Biochemist: The target is a bacterial NifU-like protein.

Target sequence: MYDEVYNDTVFDHFMNPRNAGVINDADGFGVCGDPGCGDFLTIYIKVANDTIADISFLVFGCAAAIATSSMTTELAKGKTLEEAIKITEDDIIEALGGLPEHKQHCSNLGVKALRSAIENYYNKTIEKYQ

Starting minibinder sequence: QYPYNFKLPPRELFFLWDKIHSRLKEKLKKEKTKDKEKILKILRKVKKDIIKEAREEGDENLEDIELALEEFEKQFVLYLNQ

The predicted pose of the binder on its target:
């Protein structure tokens, strides 16, 4: 009953995803999933002063996964890397105003791809100084 | 962004998107392929099946359903080529 109800914020982020696209010369990128599994998310970040100065994504997934990916990038934008890596599934769901119980796992794609992008940035930074 | 000429309400578009995605994912789980051409062929089959079902049911929104499913495929192709 209430599990099938989506609020206007979710529909807005599905219809008008924020930060969709590719960042050329990204400082880091991360991937969760793959097309053969039917779900994938790539997140690109630009980093300045330990802060996510710019962020974008490409996603293929269910409609809720588009909305959670959009909100993930909104929550991460402008955060320090330490703050961004701590963003949880619950943070994303709360920012969207809720998701039906059976769709709450869609936020996992965003959390994993974001953390992967941050780790990629750190690995590149270590490699650069070696 | 979606074309503004859709007559489907956002709720109906959301659920149509979920329908095609769910069916695609089910078939991909069986196929277990990473071949982009095979994946796209499966998507086109699922799209065709959904359109056929809507036609057989006499769905008054058939044209809008077709447009929405074309957009779904277009976005998939875009992301496959990244």
């Amino acid at each position: 009953m209430y599990d099938e109800v989506y609020n206007d914020t979710v529909f807005d982020h599905f219809m008008n995803p924020r930060n969709a696209g590719v960042i050329n010369d990204a400082d880091g990128f991360g991937v969760c999933g793959d097309p053969g599994c039917g779900d994938f998310l790539t997140i690109y970040i630009k980093v300045a002063n330990d802060t996510i100065a710019d962020i974008s994504f490409l996603v293929f997934g269910c409609a809720a996964a588009i909305a959670t990916s959009s909100m993930t990038t909104e929550l991460a934008k402008g955060k320090t890397l330490e703050e961004a890596i701590k963003i949880t599934e619950d943070d994303i769901i709360e920012a969207l105003g809720g998701l039906p119980e059976h769709k709450q796992h869609c936020s996992n794609l965003g959390v994993k791809a974001l953390r992967s992008a941050i780790e990629n940035y750190y690995n590149k930074t270590i490699e650069k100084y070696q | 962004q979606y074309p503004y000429n859709f007559k489907l309400p956002p709720r109906e578009l959301f659920f149509l998107w979920d329908k095609i995605h769910s069916r695609l994912k089910e078939k991909l789980k069986k196929e277990k392929t990473k071949d982009k051409e095979k994946i796209l062929k499966i998507l086109r089959k699922v799209k065709k099946d959904i359109i056929k079902e809507a036609r057989e049911e006499g769905d008054e929104n058939l044209e809008d359903i077709e447009l929405a499913l074309e957009e779904f495929e277009k976005q998939f192709v875009l992301y496959l080529n990244q």

Structural biologist: All the structures and shifts in binding discussed here come from computation, not measurement.

Biochemist: What happens on changing the binder's lysine 25 to tyrosine, in helix 1?

Structural biologist: That edit is predicted to be damaging. Lys25 forms a salt bridge with target Asp39, whereas the neutral tyrosine rests against target Gly38. Losing the charge pair probably outweighs the new contacts that binder Tyr2 makes elsewhere. The starting design remains the template, the one we build on and compare against.

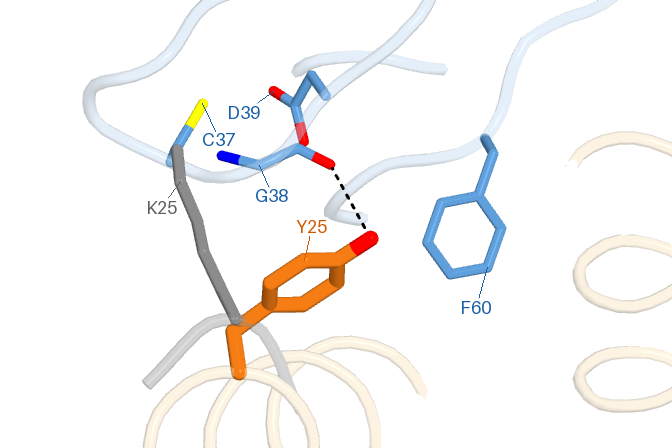
Lysine 25 to tyrosine, with the old side chain gray, the new one orange, and target Cys37, Gly38, Asp39 and Phe60 blue. Here and below, any dashes link polar atoms that lie close in one sampled model; some don't hold up in repeat predictions, and the text doesn't count them.

Biochemist: And aspartate 18 to methionine, in the same helix?

Structural biologist: It is predicted to be severely damaging. Asp18 pairs with target Lys103 and hydrogen-bonds to the backbone of target Ala63. Methionine can do neither. It touches target Cys62 instead and the binder sits differently, suggesting that the carboxylate helps fix its orientation.

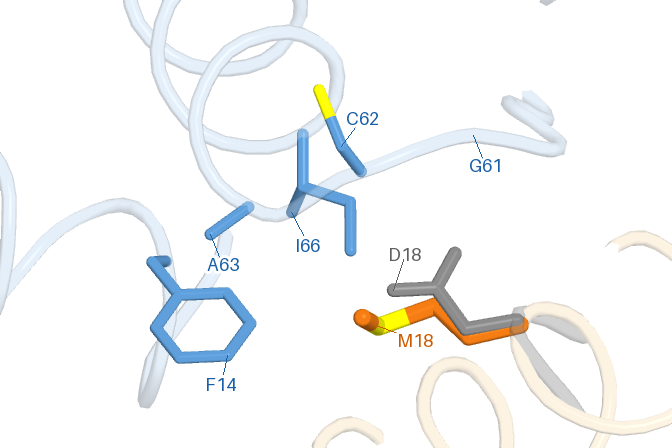
Aspartate 18 to methionine near target Cys62 and Ala63, with the old binder overlaid on the new pose.

Biochemist: What about phenylalanine 14 to tyrosine, also in the binder's first helix?

Structural biologist: This variant is predicted to be very damaging. The phenylalanine nestles among target Tyr6, Val10, Phe11, Phe14, Ala63 and Ala64. Tyrosine loses Val10 and Ala64, and binder Trp17 parts from target Ala63. This largely nonpolar pocket seems ill suited to an added hydroxyl.

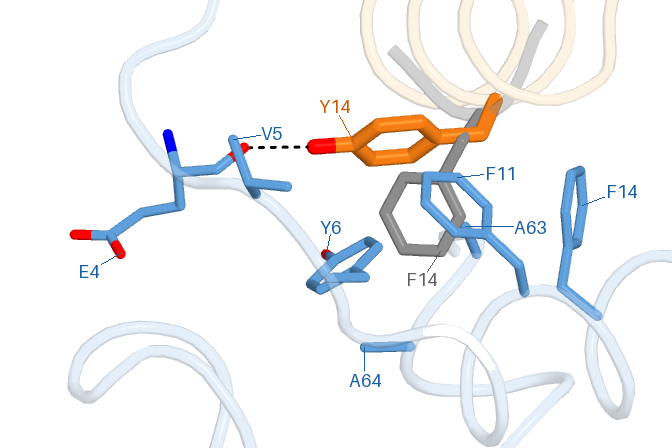
Binder phenylalanine 14 to tyrosine among target Tyr6, Phe11, Phe14, Ala63 and Ala64.

Biochemist: How does tyrosine 4 to methionine fare, in the opening loop?

Structural biologist: It is predicted to be advantageous, and becomes the template. Tyr4 has no consistent partner, while Met4 reaches target Phe14. A flexible, nonpolar chain may settle against that ring more easily, although simply removing tyrosine could also be what helps.

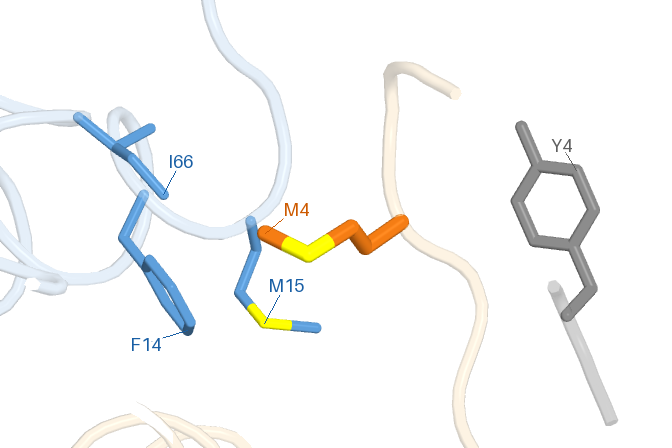
Tyrosine 4 to methionine near target Phe14, Met15 and Ile66, with the old binder overlaid on the new pose.

Biochemist: Back in helix 1, what does histidine 21 to arginine do?

Structural biologist: Arginine is predicted to be damaging. His21 hydrogen-bonds to the target's Asp39 and Gly38 backbone while lying against Phe60, Gly61 and Cys62. Arginine makes a salt bridge to Asp39 and bonds to the target's Cys37 backbone, but leaves Cys62, and the binder shifts. The compact ring probably fits between these loops better.

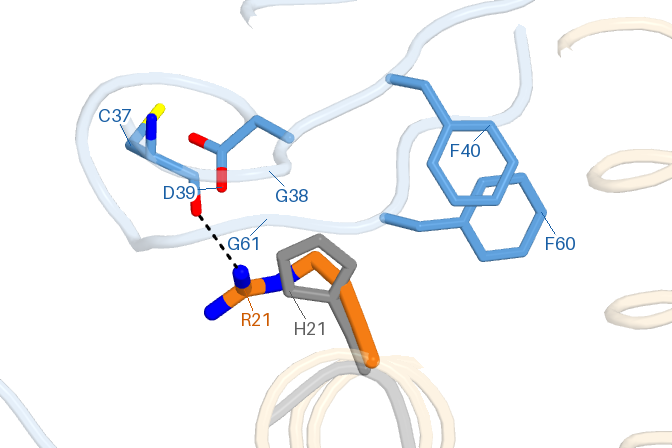
Histidine 21 to arginine near target Cys37, Asp39 and Phe60, with the old binder overlaid on the new pose.

Biochemist: And tyrosine 79 to glutamine, in helix 3?

Structural biologist: That is predicted to be advantageous. Tyrosine lies across target Phe40, Leu58, Val59 and Phe60 without hydrogen bonding. Glutamine keeps most of that packing and bonds to target Thr42 and the backbones of Phe40 and Leu58. Its amide, both donor and acceptor, appears to satisfy polar groups along these strands. Gln79 joins the template.

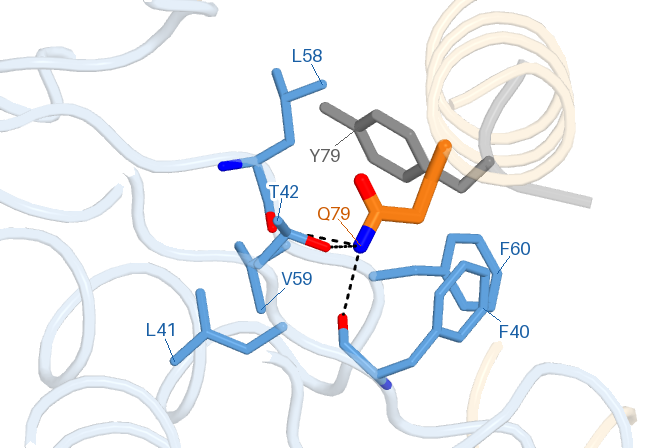
Tyrosine 79 to glutamine beside target Phe40, Thr42, Leu58 and Phe60.

Biochemist: What comes of leucine 24 to glutamate, in helix 1?

Structural biologist: It is predicted to be strongly damaging. Both side chains touch target Phe60, but glutamate brings a charge to a nonpolar ring, probably paying to shed water. Binder Gln79 also loses its hydrogen bonds to target Phe40 and Thr42, though it gains one to the Val59 backbone.

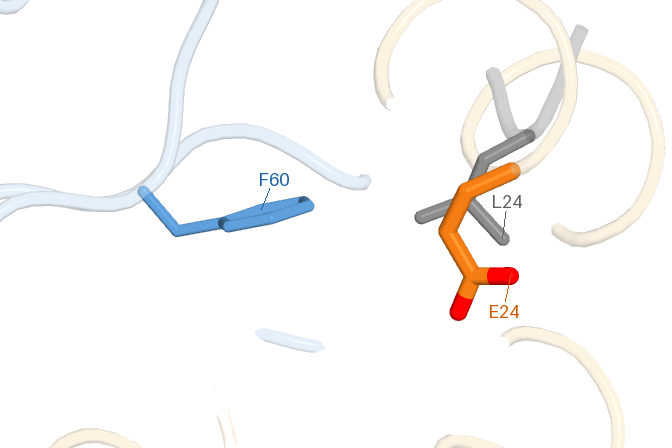
Leucine 24 to glutamate beside target Phe60.

Biochemist: How about isoleucine 39 to methionine, in helix 2?

Structural biologist: This edit is predicted to be advantageous, so the template takes Met39. Either residue contacts target Pro35. Elsewhere, binder Pro10, Leu28 and Lys29 now reach target Phe11, Phe60 and Cys37 respectively, while binder Gln79 gives up its backbone bonds to Phe40 and Leu58. The unbranched chain may let the helices settle differently.

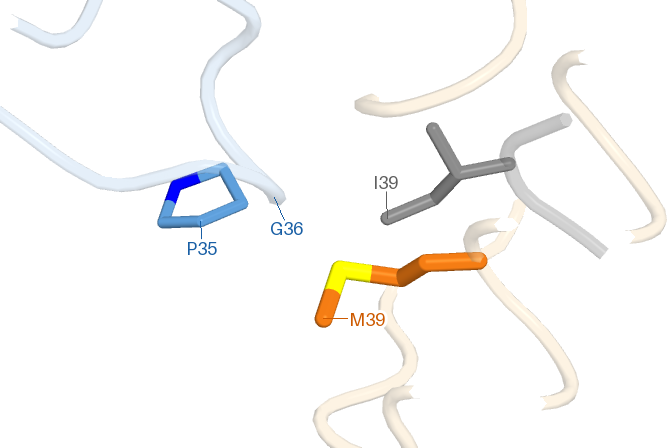
Isoleucine 39 to methionine beside target Pro35 and Gly36.

Biochemist: What does phenylalanine 15 to tyrosine do in helix 1?

Structural biologist: It is predicted to be highly damaging. Phe15 only grazes target Glu4, and tyrosine meets target Tyr2, which hardly explains so large an effect. The cost may lie farther away, where binder Leu28 and Leu43 leave target Phe60 and binder Lys29 leaves target Cys37.

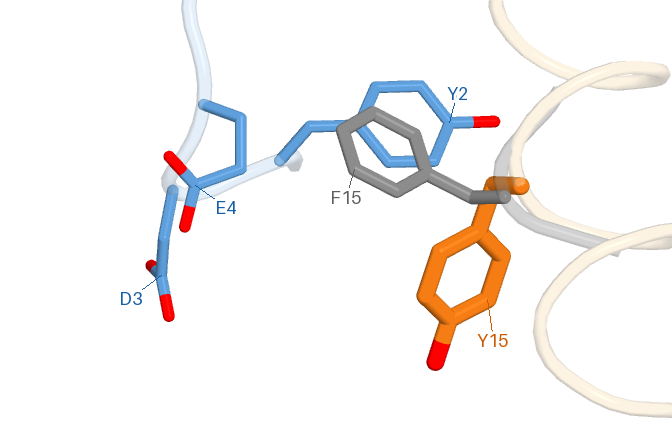
Phenylalanine 15 to tyrosine near target Tyr2, Asp3 and Glu4.

Biochemist: And nearby, leucine 13 to serine?

Structural biologist: Serine is predicted to be very damaging. Leu13 covers target Phe14 and Met15, but the small polar replacement reaches only Met15. The binder's opening loop gains contacts with both, apparently too little to replace leucine's hydrophobic bulk.

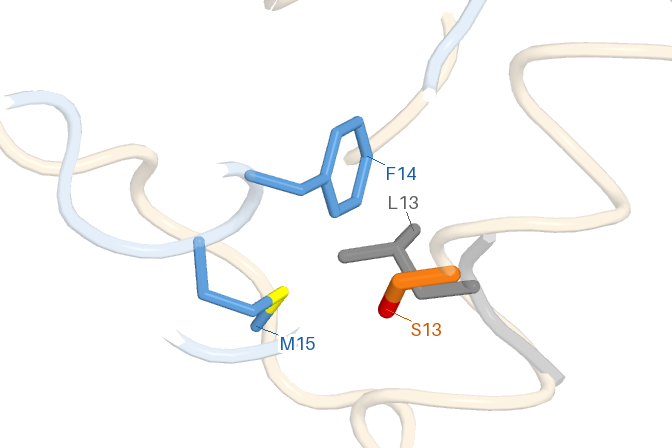
Leucine 13 to serine beside target Phe14 and Met15.

Biochemist: In that loop, what about methionine 4 to leucine?

Structural biologist: It is predicted to be tolerated, with essentially no change. In the current template Met4 no longer holds a lasting target contact, and leucine makes none either. Met4 stays.

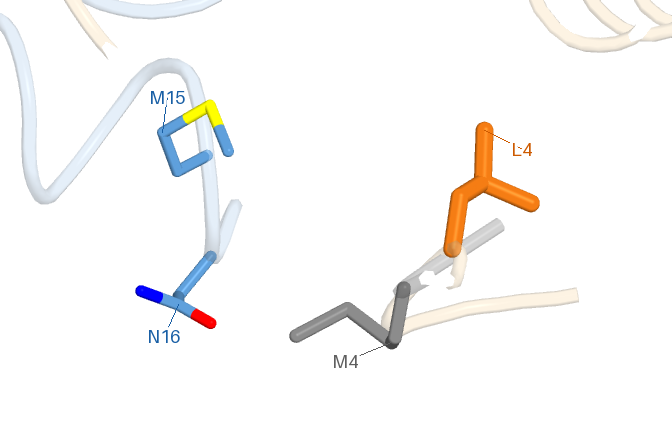
Methionine 4 to leucine near target Met15 and Asn16.

Biochemist: How does lysine 25 to arginine turn out?

Structural biologist: The variant is predicted to be severely damaging. Arginine keeps the salt bridge to target Asp39 and bonds to the target's Cys37 backbone, but loses lysine's packing against Gly38 and Asp39. Binder Leu13, Leu28 and Lys29 lose contacts too. Taken with the tyrosine variant, this suggests that lysine's shape matters along with its charge.

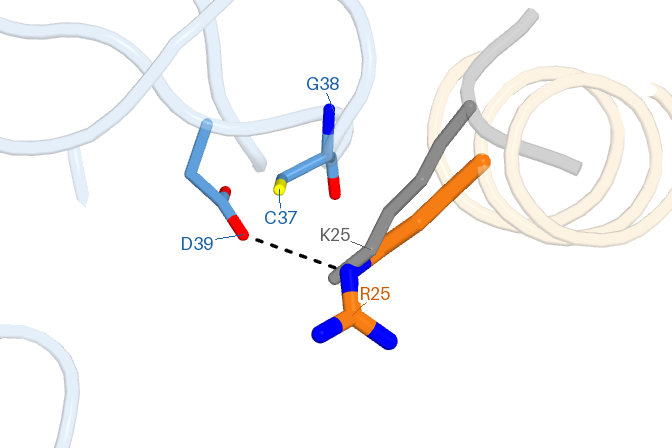
Lysine 25 to arginine beside target Cys37, Gly38 and Asp39.

Biochemist: What about glutamine 79 to tyrosine, restoring the original residue?

Structural biologist: Going back is predicted to be strongly damaging. In this template Gln79 hydrogen-bonds to both the side chain and backbone of target Thr42. Tyrosine trades those bonds and target Leu58 for contact with target Pro35 and Phe60, and binder Gln75 loses its bond to target Val59. Again, hydrogen bonding seems worth more here than a ring.

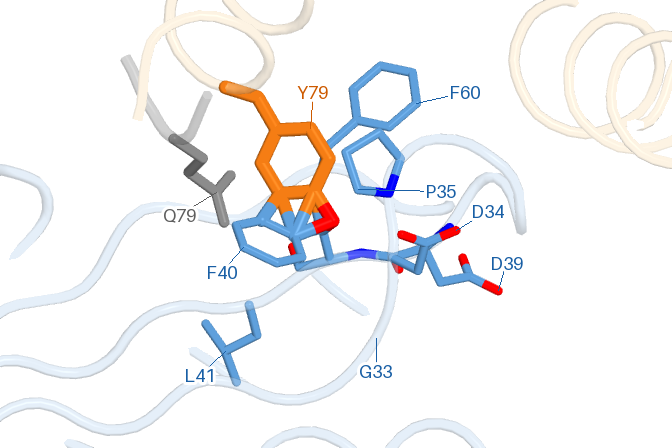
Glutamine 79 to tyrosine near target Pro35, Phe40 and Phe60.

Biochemist: And methionine 4 to valine?

Structural biologist: Valine is predicted to be tolerated, leaving binding about level. Neither residue engages the target consistently, so this loop position appears indifferent among the aliphatic side chains tried. The template keeps methionine.

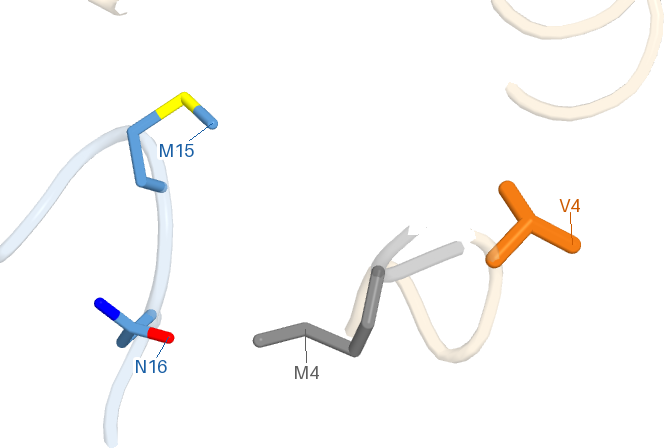
Methionine 4 to valine near target Met15 and Asn16.

Biochemist: What happens with glutamine 79 to tryptophan?

Structural biologist: That is predicted to be highly damaging. Like tyrosine, tryptophan lies against target Pro35, Phe40 and Phe60 and makes no bond to Thr42. Its larger surface apparently cannot stand in for the amide, and binder Leu13, Lys25 and Leu28 also lose some packing.

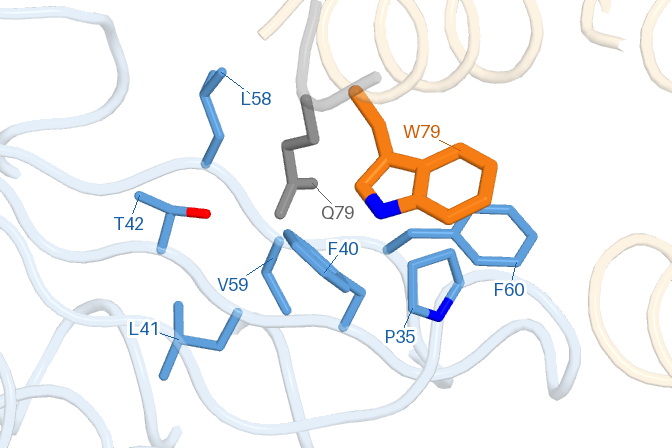
Glutamine 79 to tryptophan near target Pro35, Phe40, Thr42 and Phe60.

Biochemist: And glutamine 79 to aspartate?

Structural biologist: Aspartate is predicted to be very damaging as well. It retains only target Phe40, and binder Trp17 loses its hold on target Gly61 and Cys62. Aspartate is shorter, charged and unable to donate a side-chain hydrogen bond, so polarity alone seems insufficient.

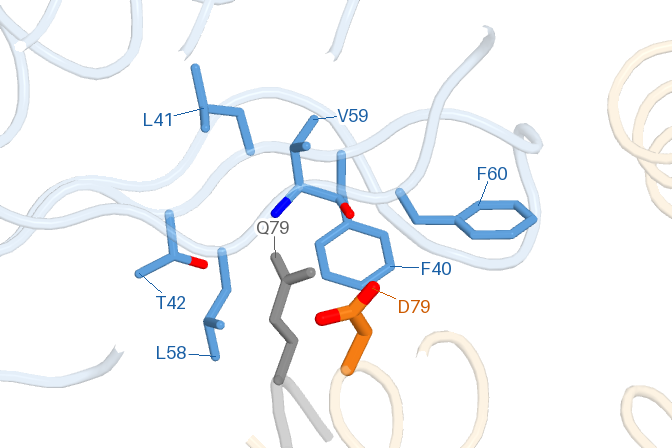
Glutamine 79 to aspartate near target Phe40, Thr42 and Leu58.

Biochemist: One helical turn away, what does glutamine 75 to tyrosine do?

Structural biologist: It is predicted to be severely damaging. Gln75 rests against target Val59 and bonds to its backbone. Tyrosine keeps a bond but loses the packing, and binder Pro10, Leu28 and Lys29 shed the contacts that arrived with Met39. The bulky ring may disturb how the binder sits.

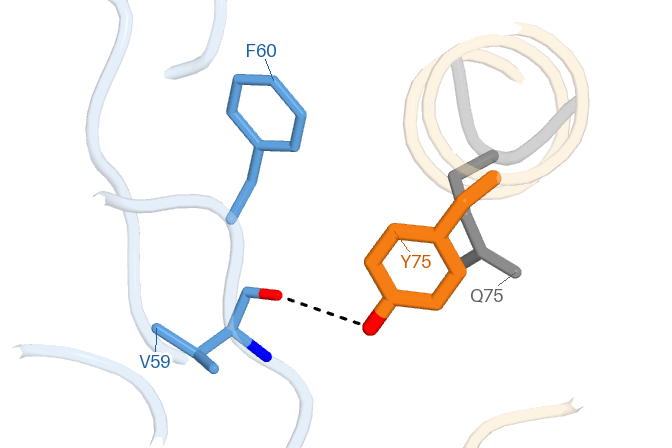
Glutamine 75 to tyrosine near target Val59 and Phe60, with the old binder overlaid on the new pose.

Biochemist: How about glutamine 82 to arginine, at the binder's C-terminus?

Structural biologist: This edit is predicted to be strongly damaging. Gln82 hydrogen-bonds to target Thr42 and Tyr44. Arginine keeps Thr42 and touches target Phe40 but loses Tyr44, while binder Leu28 and Leu43 come away from target Phe60. Accommodating the longer, charged chain probably costs packing elsewhere.

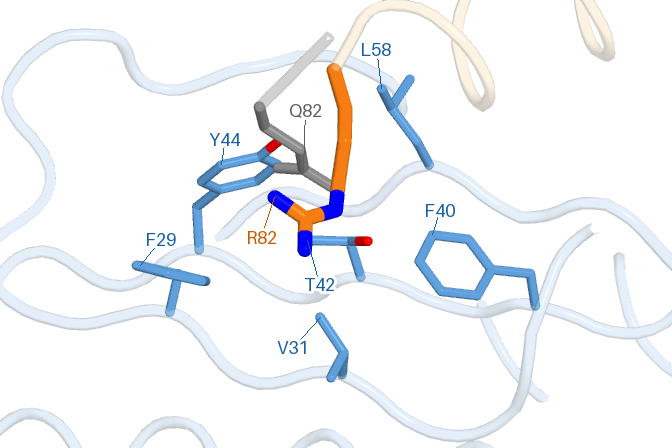
Glutamine 82 to arginine near target Phe40, Thr42 and Tyr44.

Biochemist: Which design comes out best overall?

Structural biologist: The one combining tyrosine 4 to methionine, isoleucine 39 to methionine and tyrosine 79 to glutamine. It is predicted to bind far better than the start, and its interface is modelled with confidence.

Final sequence: QYPMNFKLPPRELFFLWDKIHSRLKEKLKKEKTKDKEKMLKILRKVKKDIIKEAREEGDENLEDIELALEEFEKQFVLQLNQ

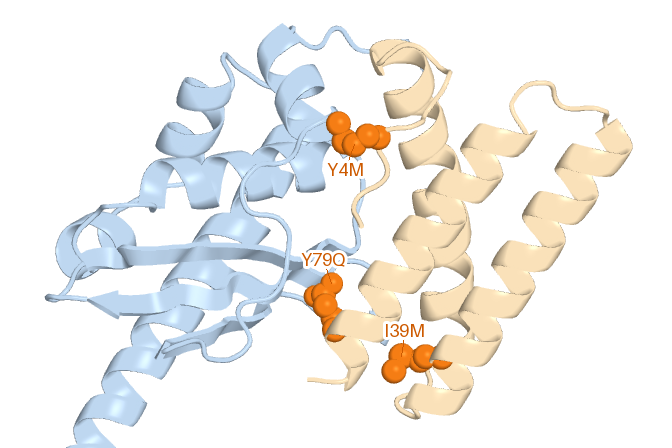
The whole final complex, with the target pale blue, the binder pale orange and the side chains that differ from the start as orange spheres.

Biochemist: So what does this target want from a binder?

Structural biologist: The predictions favor hydrophobic cover in two places. Binder Leu13, Phe14 and Trp17 gather around target Phe14 and its neighbours, while binder Leu24, Leu28, Leu43, Phe72 and Phe76 surround target Phe60, with Met39 against target Pro35. Several of these were never edited, so their roles rest on modelled contacts alone.

They also favor closely fitted polar partners: aspartate at 18 for target Lys103 and the Ala63 backbone, histidine at 21 and lysine at 25 for the target's Asp39 loop, and glutamines at 75, 79 and 82 for the strands bearing target Val59, Thr42 and Tyr44. Position 4 accepts methionine, leucine or valine.

They disfavor added polarity at binder positions 13, 14, 15 and 24, methionine at 18, aromatic rings at 25, 75 and 79, and aspartate at 79. Arginine at 21, 25 or 82 is also predicted to weaken binding, even though it makes new contacts each time.